# Nanobody binding at the helical face of UPF0147 protein PYRAB16980

A valine flanked by glutamines and a glutamate marks the helical site targeted here on UPF0147 protein PYRAB16980. The starting nanobody (VHH) reaches it with both CDR1 and CDR3.

Target sequence: MSDVEERINQIIQVLREQVVQDTAVPRNIRRAAEQAIEALMNKEKEPAVRAADAIAILEEISEDPNMPLHTRTIIWEVLGALEQIK

Starting nanobody: QLQLQESGPGLVKPSETLSLTCTVSGGSVSSSVYYWGWIRQPPGKGLEWIGHIIVGKGPSYNPSLENRVTISVDTSKNQFSLKLSSVTAADTAVYYCARGLVLNIENGYFNVRGQGTLVTVSS

A model of the two together, with the target as the first chain:
């Protein structure tokens, strides 16, 4: 597995464990995380394109006032990691 | 909210083993997206990374200490621990347990840290 694919898999694991599976997180935010995961799993596209698609999805909900503080921190860390994928 | 608390003897005799436990509350030590680590600060010096562990992948240690250090996890008690063998006065320091997100493991960043516990190595 390439270093880039390993990095993408780590991001997917964080989104799945810390957002999608956390029922205290509002449904629209969990759904956005699922969509971001789907974008990251689309191996028909270049890694940088997969990351850009995931960024766009997550930025749509990044300012949601109903997002728990812990979740907001996770989303910011994920966005930062995605921006490093070129 | 997540809290980390160090516990263990504050005084250890030279040549013996320093043993500390970190109790995790408000979260699970079993998470695969976090790494759990130990850092220390000798008097008048900067922070030194000792090592960390990812549950399921195992530990990583500072090469200068790796022959004397063991980090382990007890998931049933929601704790992780440090053992440092054959201590000398140079091992006197404030010891902190800490947590970091695996996305930041290459940078060595910890996003939560305990309050620290002083361990003195003295006769």
């Amino acid at each position: 597995m390439s270093d880039v694919e390993e990095r993408i898999n780590q991001i997917i694991q964080v989104l799945r464990e810390q957002v999608v599976q956390d029922t205290a997180v509002p449904r629209n935010i969990r759904r956005a995380a699922e969509q971001a995961i789907e974008a990251l799993m689309n191996k028909e596209k270049e890694p940088a394109v997969r990351a850009a698609d995931a960024i766009a999805i997550l930025e749509e909900i990044s300012e949601d006032p109903n997002m728990p503080l812990h979740t907001r921190t996770i989303i910011w860390e994920v966005l930062g990691a995605l921006e490093q994928i070129k | 909210q997540l809290q980390l608390q160090e516990s263990g003897p504050g005084l250890v005799k030279p040549s013996e083993t320093l043993s500390l436990t970190c109790t995790v509350s408000g979260g699970s030590v079993s998470s695969s997206v976090y790494y759990w680590g130990w850092i220390r600060q000798p008097p008048g010096k900067g922070l030194e990374w000792i090592g960390h562990i990812i549950v399921g992948k195992g530990p990583s240690y500072n090469p200068s200490l790796e022959n004397r250090v063991t980090i382990s996890v007890d998931t049933s008690k929601n704790q992780f621990s440090l053992k440092l063998s054959s201590v000398t006065a140079a091992d006197t320091a404030v010891y902190y347990c800490a947590r970091g997100l695996v996305l930041n493991i290459e940078n060595g960043y910890f996003n939560v840290r305990g309050q620290g516990t002083l361990v003195t190595v003295s006769s």

All structures and binding outcomes here are computed, not measured. Numbering runs sequentially along each chain, without an antibody scheme. Each trial is compared with the template, the best design so far.

Initially, the binder's CDR1 residues Ser31, Val33 and Tyr34 lie around target Glu17 and Gln18. In CDR3, Leu101 and Asn104 meet target Glu77, while Leu103 rests on a patch that includes the valine, Val14.

## The polar edge and the hydrophobic patch

Trial 1, V33H, gives a predicted loss. Binder Val33 sits against target Gln13, Val14, Glu17 and Gln18, and with histidine there the complex cannot be modelled reliably. The ring may be too bulky for this spot.

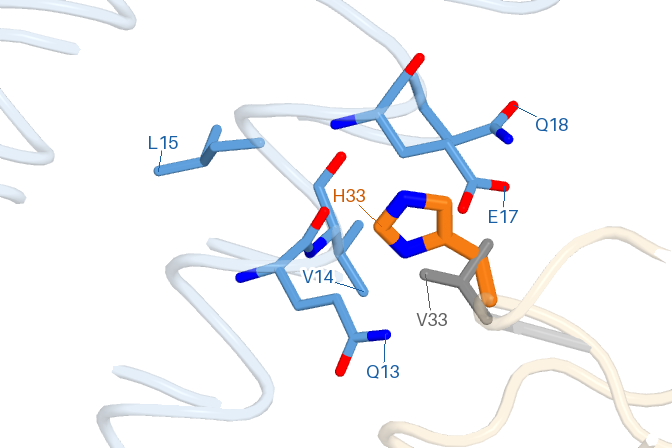
V33H overlaid on the earlier pose near target Val14, Glu17 and Gln18, with the old side chain gray, the new one orange and target residues blue. Dashes in these pictures mark polar contacts in a single prediction; the description keeps to bonds found in a majority of the models.

Trial 2, S32H+L103S, is also a predicted loss. Binder Ser32 only grazes target Gln13 and Glu17, whereas Leu103 contacts target Gln10, Ile11, Val14, Val78 and Ala81 and hydrogen-bonds to Arg7 through the backbone. The variant's placement is uncertain. Removing leucine's nonpolar bulk is a plausible cause, but the edits are not separated.

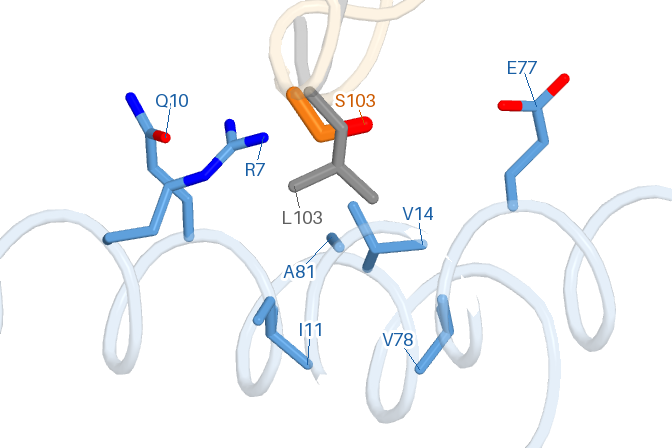
L103S overlaid on the earlier pose, among target Ile11, Val14, Val78 and Ala81.

In trial 3, V33S brings a large predicted gain and enters the template. Where valine offers only packing, binder Ser33 hydrogen-bonds to target Glu17 and Gln18, adds a backbone hydrogen bond with Glu17 and still rests against Gln18. Neighbouring Ser32 also gains a backbone bond with Glu17. A small hydroxyl side chain probably lets the loop settle close to these polar groups.

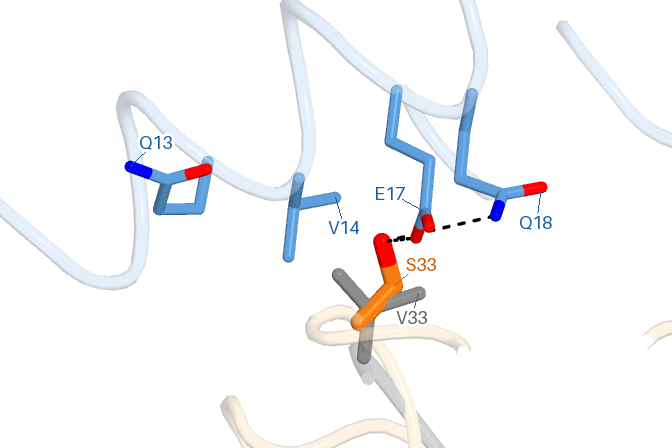
V33S beside target Gln13, Val14, Glu17 and Gln18.

## The three loops along the Glu6 to Gln18 stretch

Trial 4 makes the CDR2 edit K57Y, for a predicted loss. In the template, Lys57 forms a salt bridge with target Glu6. Tyrosine finds no lasting contact, which suggests that the positive charge is what matters here.

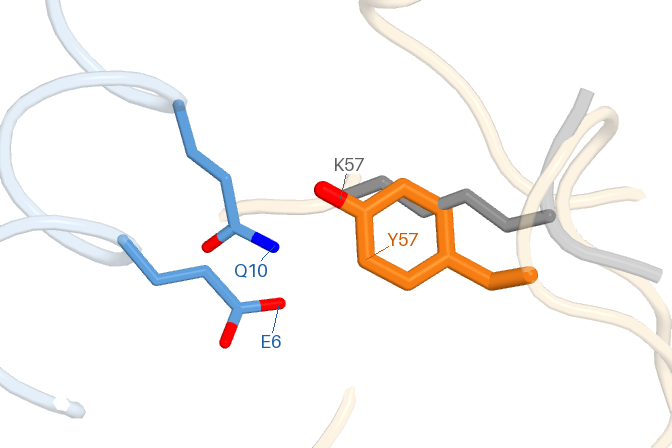
K57Y near target Glu6 and Gln10.

S33K, in trial 5, produces a large predicted loss. It removes the binder hydroxyl that bonds to target Glu17 and Gln18, and no dependable binding arrangement emerges. Lysine could in principle pair with glutamate, but is probably too long for such a close approach.

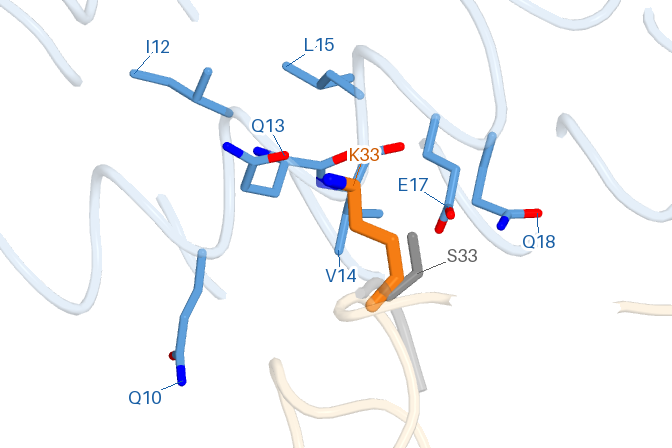
S33K overlaid on the earlier pose, near target Gln13, Val14, Glu17 and Gln18.

Trial 6, V102H in CDR3, results in a large predicted loss. Binder Val102 only brushes target Gln10 and Val14, yet histidine leaves the docking uncertain. Even a lightly engaged position may have no room for a polar ring.

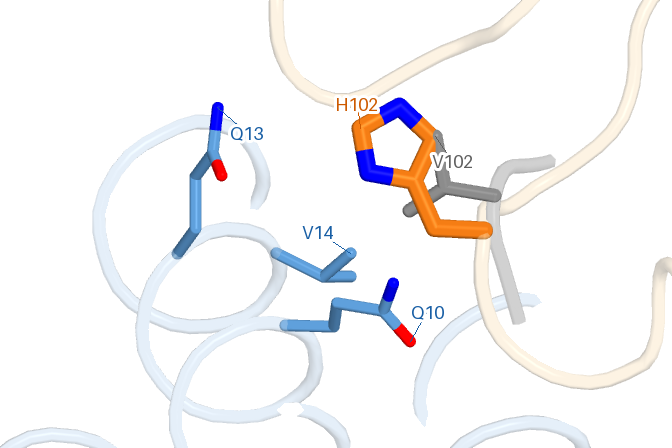
V102H near target Gln10, Gln13 and Val14.

With L103D, trial 7 shows a large predicted loss. Binder Leu103 covers target Ile11, Val14, Val78 and Ala81 along with Gln10, and the aspartate variant cannot be placed with confidence. Burying a carboxylate among nonpolar side chains strips away its water with little in return, a likely explanation here.

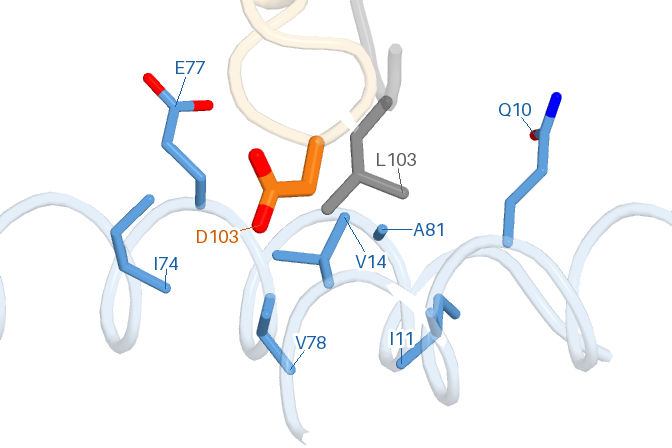
L103D overlaid on the earlier pose, among target Ile11, Val14, Val78 and Ala81.

Trial 8, Y34R in CDR1, comes out as a large predicted loss. Binder Tyr34 both hydrogen-bonds to target Gln18 and lies against it. Arginine keeps only the bond, and binder Ser33 shifts its packing from Gln18 to Glu17. The flat ring seems to give support that a flexible, charged chain does not.

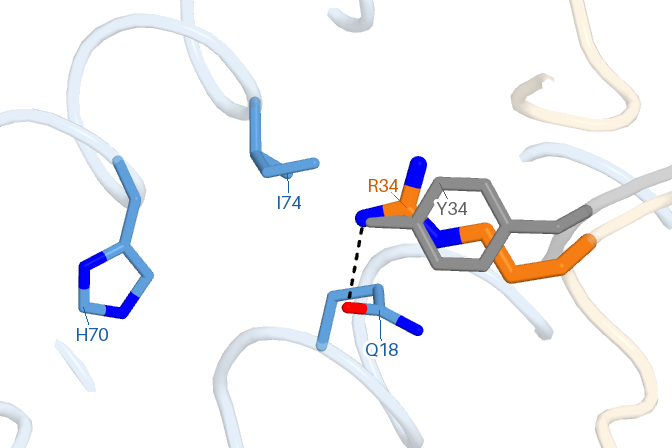
Y34R near target Gln18, His70 and Ile74.

## Around Val14 and its neighbouring glutamines

In trial 9, L101Y causes a large predicted loss. Binder Leu101, in CDR3, spans target Val14, Ile74 and Glu77, while the tyrosine variant has no trustworthy pose. A longer, rigid ring may fit poorly between these helical residues.

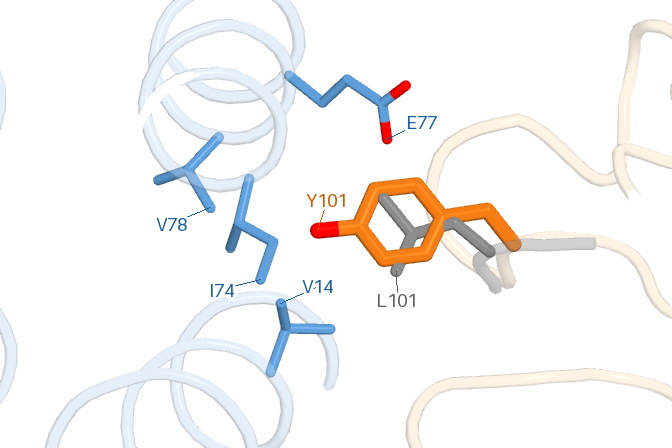
L101Y among target Val14, Ile74, Glu77 and Val78.

Trial 10, V102I, yields a predicted gain and is carried forward. Valine's glancing contact with target Gln10 becomes real packing with binder Ile102. Isoleucine keeps the branched, nonpolar shape and adds one carbon, apparently enough to close a small gap.

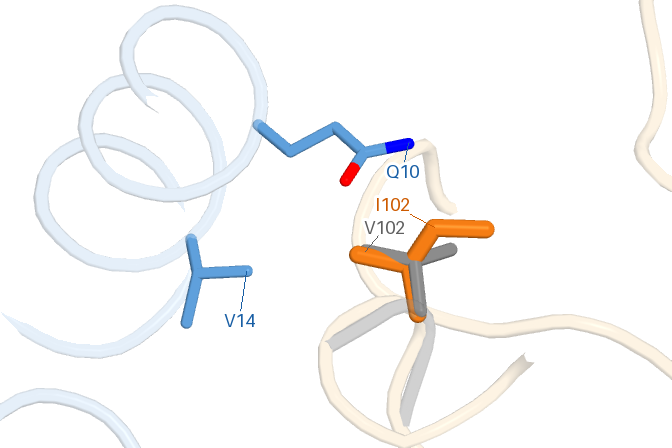
V102I beside target Gln10 and Val14.

Y34Q, in trial 11, is a predicted loss. Binder Gln34 still touches target Gln18 but lacks tyrosine's hydrogen bond. Nearby, binder Ser32 gains a bond to Glu17, and Ser33 moves its packing from Gln18 to Gln13 and Val14. Farther off, binder Lys57 loses its salt bridge and Leu103 its contact with target Gln10, so the ring may help position the whole interface.

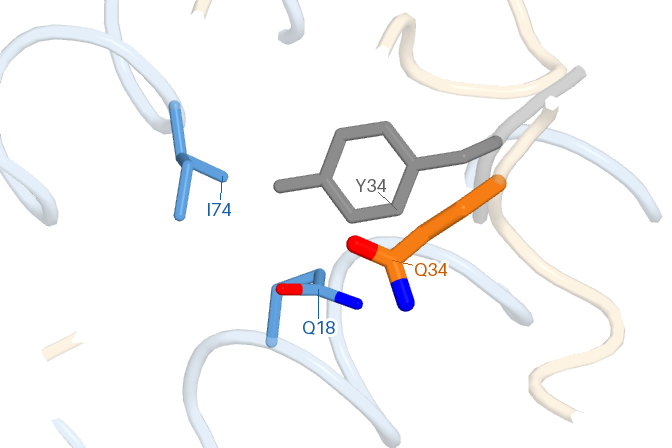
Y34Q near target Gln18 and Ile74.

Trial 12 combines S33Y+K57Y, with a large predicted loss. The edits remove the side chains that bond to target Glu17 and Gln18 and pair with Glu6, and the binder's position becomes uncertain. K57Y is already unfavorable alone, and crowding at position 33 probably adds to the cost.

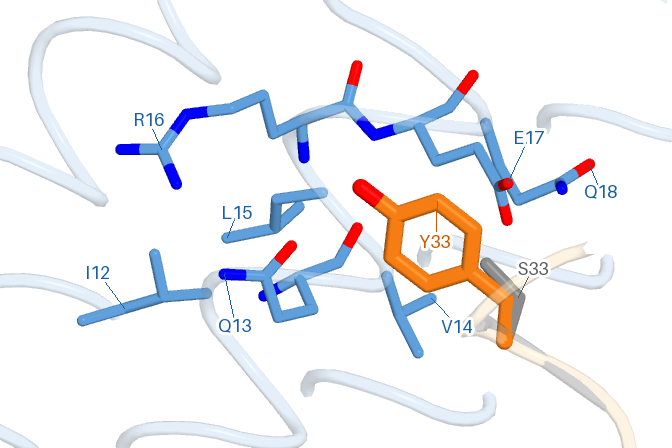
S33Y overlaid on the earlier pose, near target Gln13, Val14, Glu17 and Gln18.

In trial 13, I102N leads to a large predicted loss. Binder Asn102 keeps the packing against target Gln10 and adds a backbone hydrogen bond to it, while binder Leu103 and Asn111 pick up contacts with target Glu77. However, Ser32 loses its backbone bond with target Glu17, and Leu103 loses both its bond with Arg7 and its packing on Gln10. The new polar contacts appear to come at the price of a poorer fit in both loops.

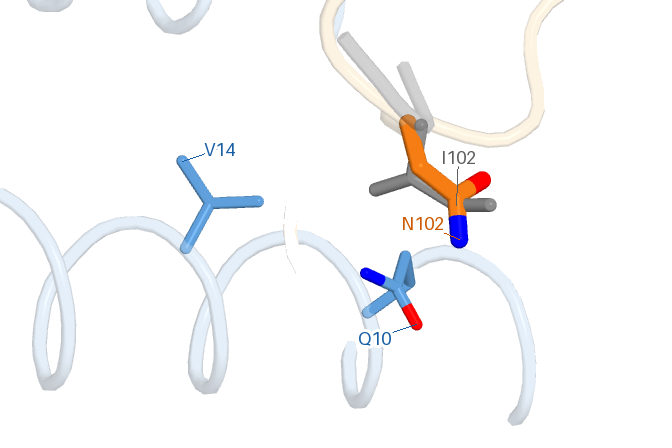
I102N beside target Gln10 and Val14.

Trial 14, S33H+L103R, gives a large predicted loss. It replaces the binder's serine at target Glu17 and Gln18 with a ring, and its leucine on the hydrophobic patch with a charge. No reliable complex is found, and either edit could be responsible.

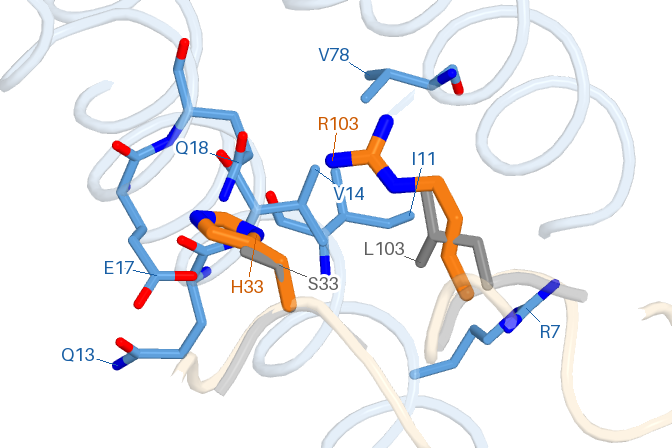
S33H+L103R overlaid on the earlier pose, near target Ile11, Val14, Glu17, Gln18 and Val78.

## Glu17, Glu77 and the periphery

S32N, in trial 15, leaves predicted binding about the same, so the template keeps serine. Either binder residue makes the backbone hydrogen bond with target Glu17, consistent with a contact that depends little on the side chain.

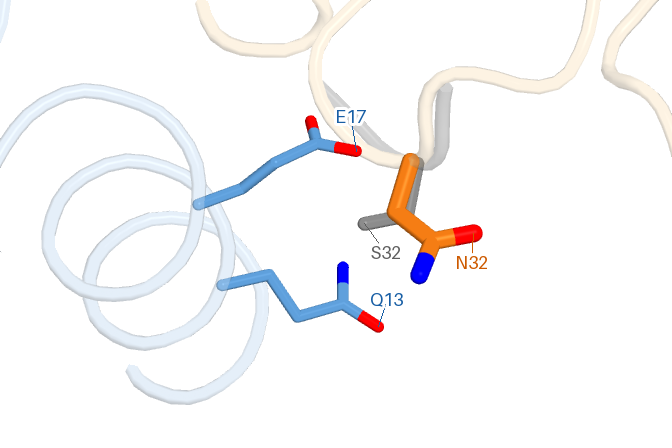
S32N near target Gln13 and Glu17.

Trial 16, Y109R+N111D in CDR3, delivers a predicted gain, and both edits join the template. Neither original residue holds a stable contact with the target. Binder Arg109 now forms a salt bridge with target Glu77, while Asp111 remains unengaged. The charge pair is a plausible reason, although neither edit is tested alone.

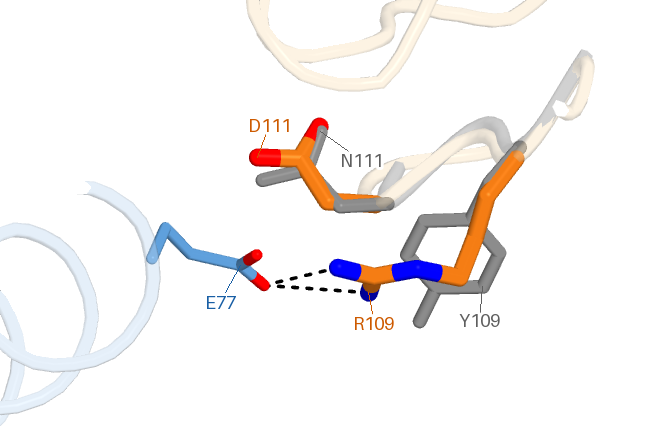
Y109R+N111D with target Glu77.

In trial 17, L101R brings a predicted loss. Binder Leu101 touches target Val14 and Glu77, whereas arginine gives up Val14 and adds a salt bridge with Glu77. Binder Ile102 gains a backbone bond with target Arg7, Leu103 trades Gln10 for Glu77, and Tyr34 stops packing against Gln18. With Arg109 already paired to Glu77, a second positive charge may be worth less than the packing it displaces.

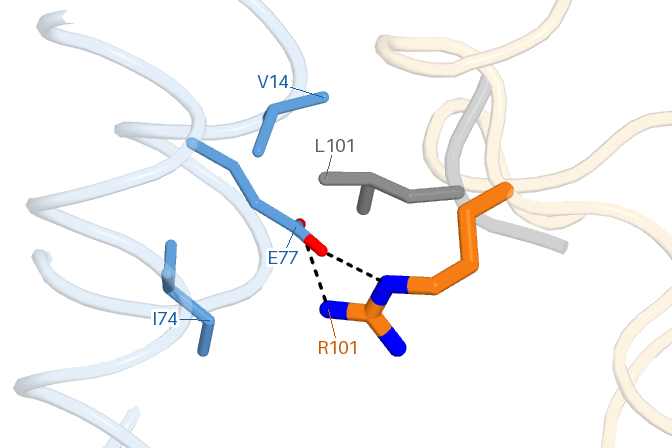
L101R among target Val14, Ile74 and Glu77.

Trial 18, S33L+N104L, is a large predicted loss. Binder Ser33 hydrogen-bonds to target Glu17 and Gln18, and Asn104 to Glu77. Leucine side chains can make none of these bonds, which may be why the variant has no well-defined pose. The share of each edit is unknown.

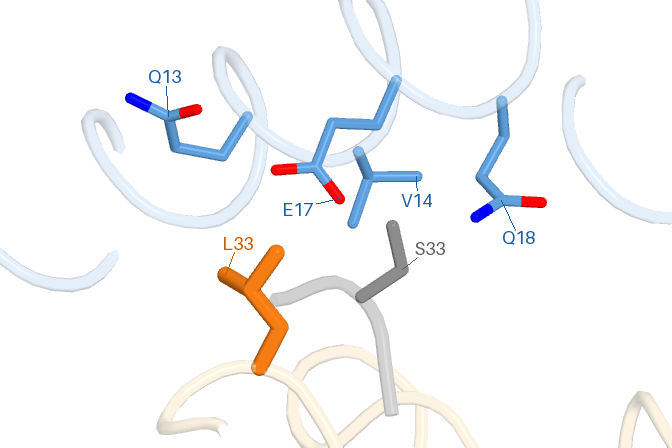
S33L near target Gln13, Val14, Glu17 and Gln18.

Trial 19, S60N in CDR2, makes essentially no predicted difference and is not kept. Neither serine nor asparagine at this binder position engages the target consistently.

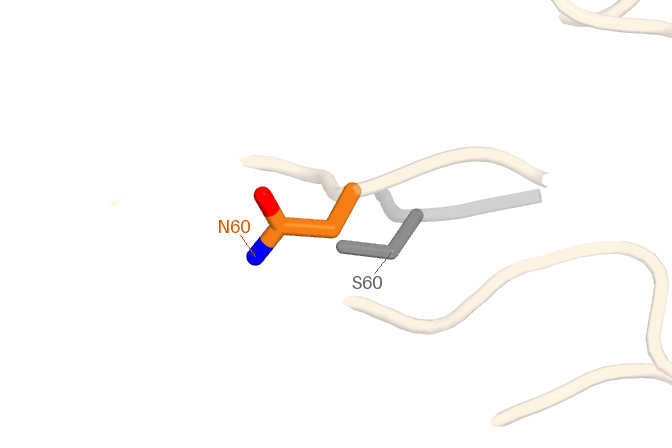
S60N, with no target residue close enough to be drawn.

## The whole interface

The best design carries V33S+V102I+Y109R+N111D. It shows a large predicted gain over the start, and its interface is modelled with confidence.

Final nanobody: QLQLQESGPGLVKPSETLSLTCTVSGGSVSSSSYYWGWIRQPPGKGLEWIGHIIVGKGPSYNPSLENRVTISVDTSKNQFSLKLSSVTAADTAVYYCARGLILNIENGRFDVRGQGTLVTVSS

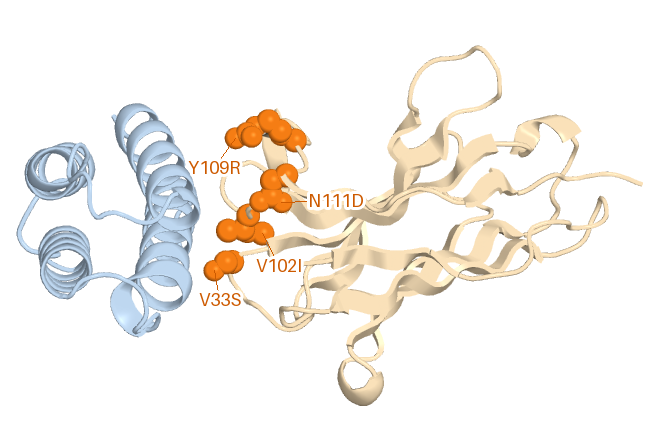
The final complex, with the target pale blue, the binder pale orange and side chains that differ from the start as orange spheres.

At target Glu17 and Gln18, the predictions favor a compact, hydrogen-bonding CDR1: a small serine at binder position 33, supported by Ser31, the backbone at 32 and the ring of Tyr34. Around target Val14 and Gln10, they favor branched aliphatic side chains in CDR3, namely Leu101, Ile102 and Leu103, with Leu103 covering the hydrophobic patch. At the acidic margins, the preferred design pairs binder Lys57 with target Glu6, and Asn104 and Arg109 (introduced together with Asp111) with Glu77.

The predictions disfavor bulk at binder position 33, rings or polar groups at 101 to 103, and giving up Tyr34 or Lys57. An added hydrogen bond or salt bridge is not expected to help if it disturbs the packing and backbone contacts already in place.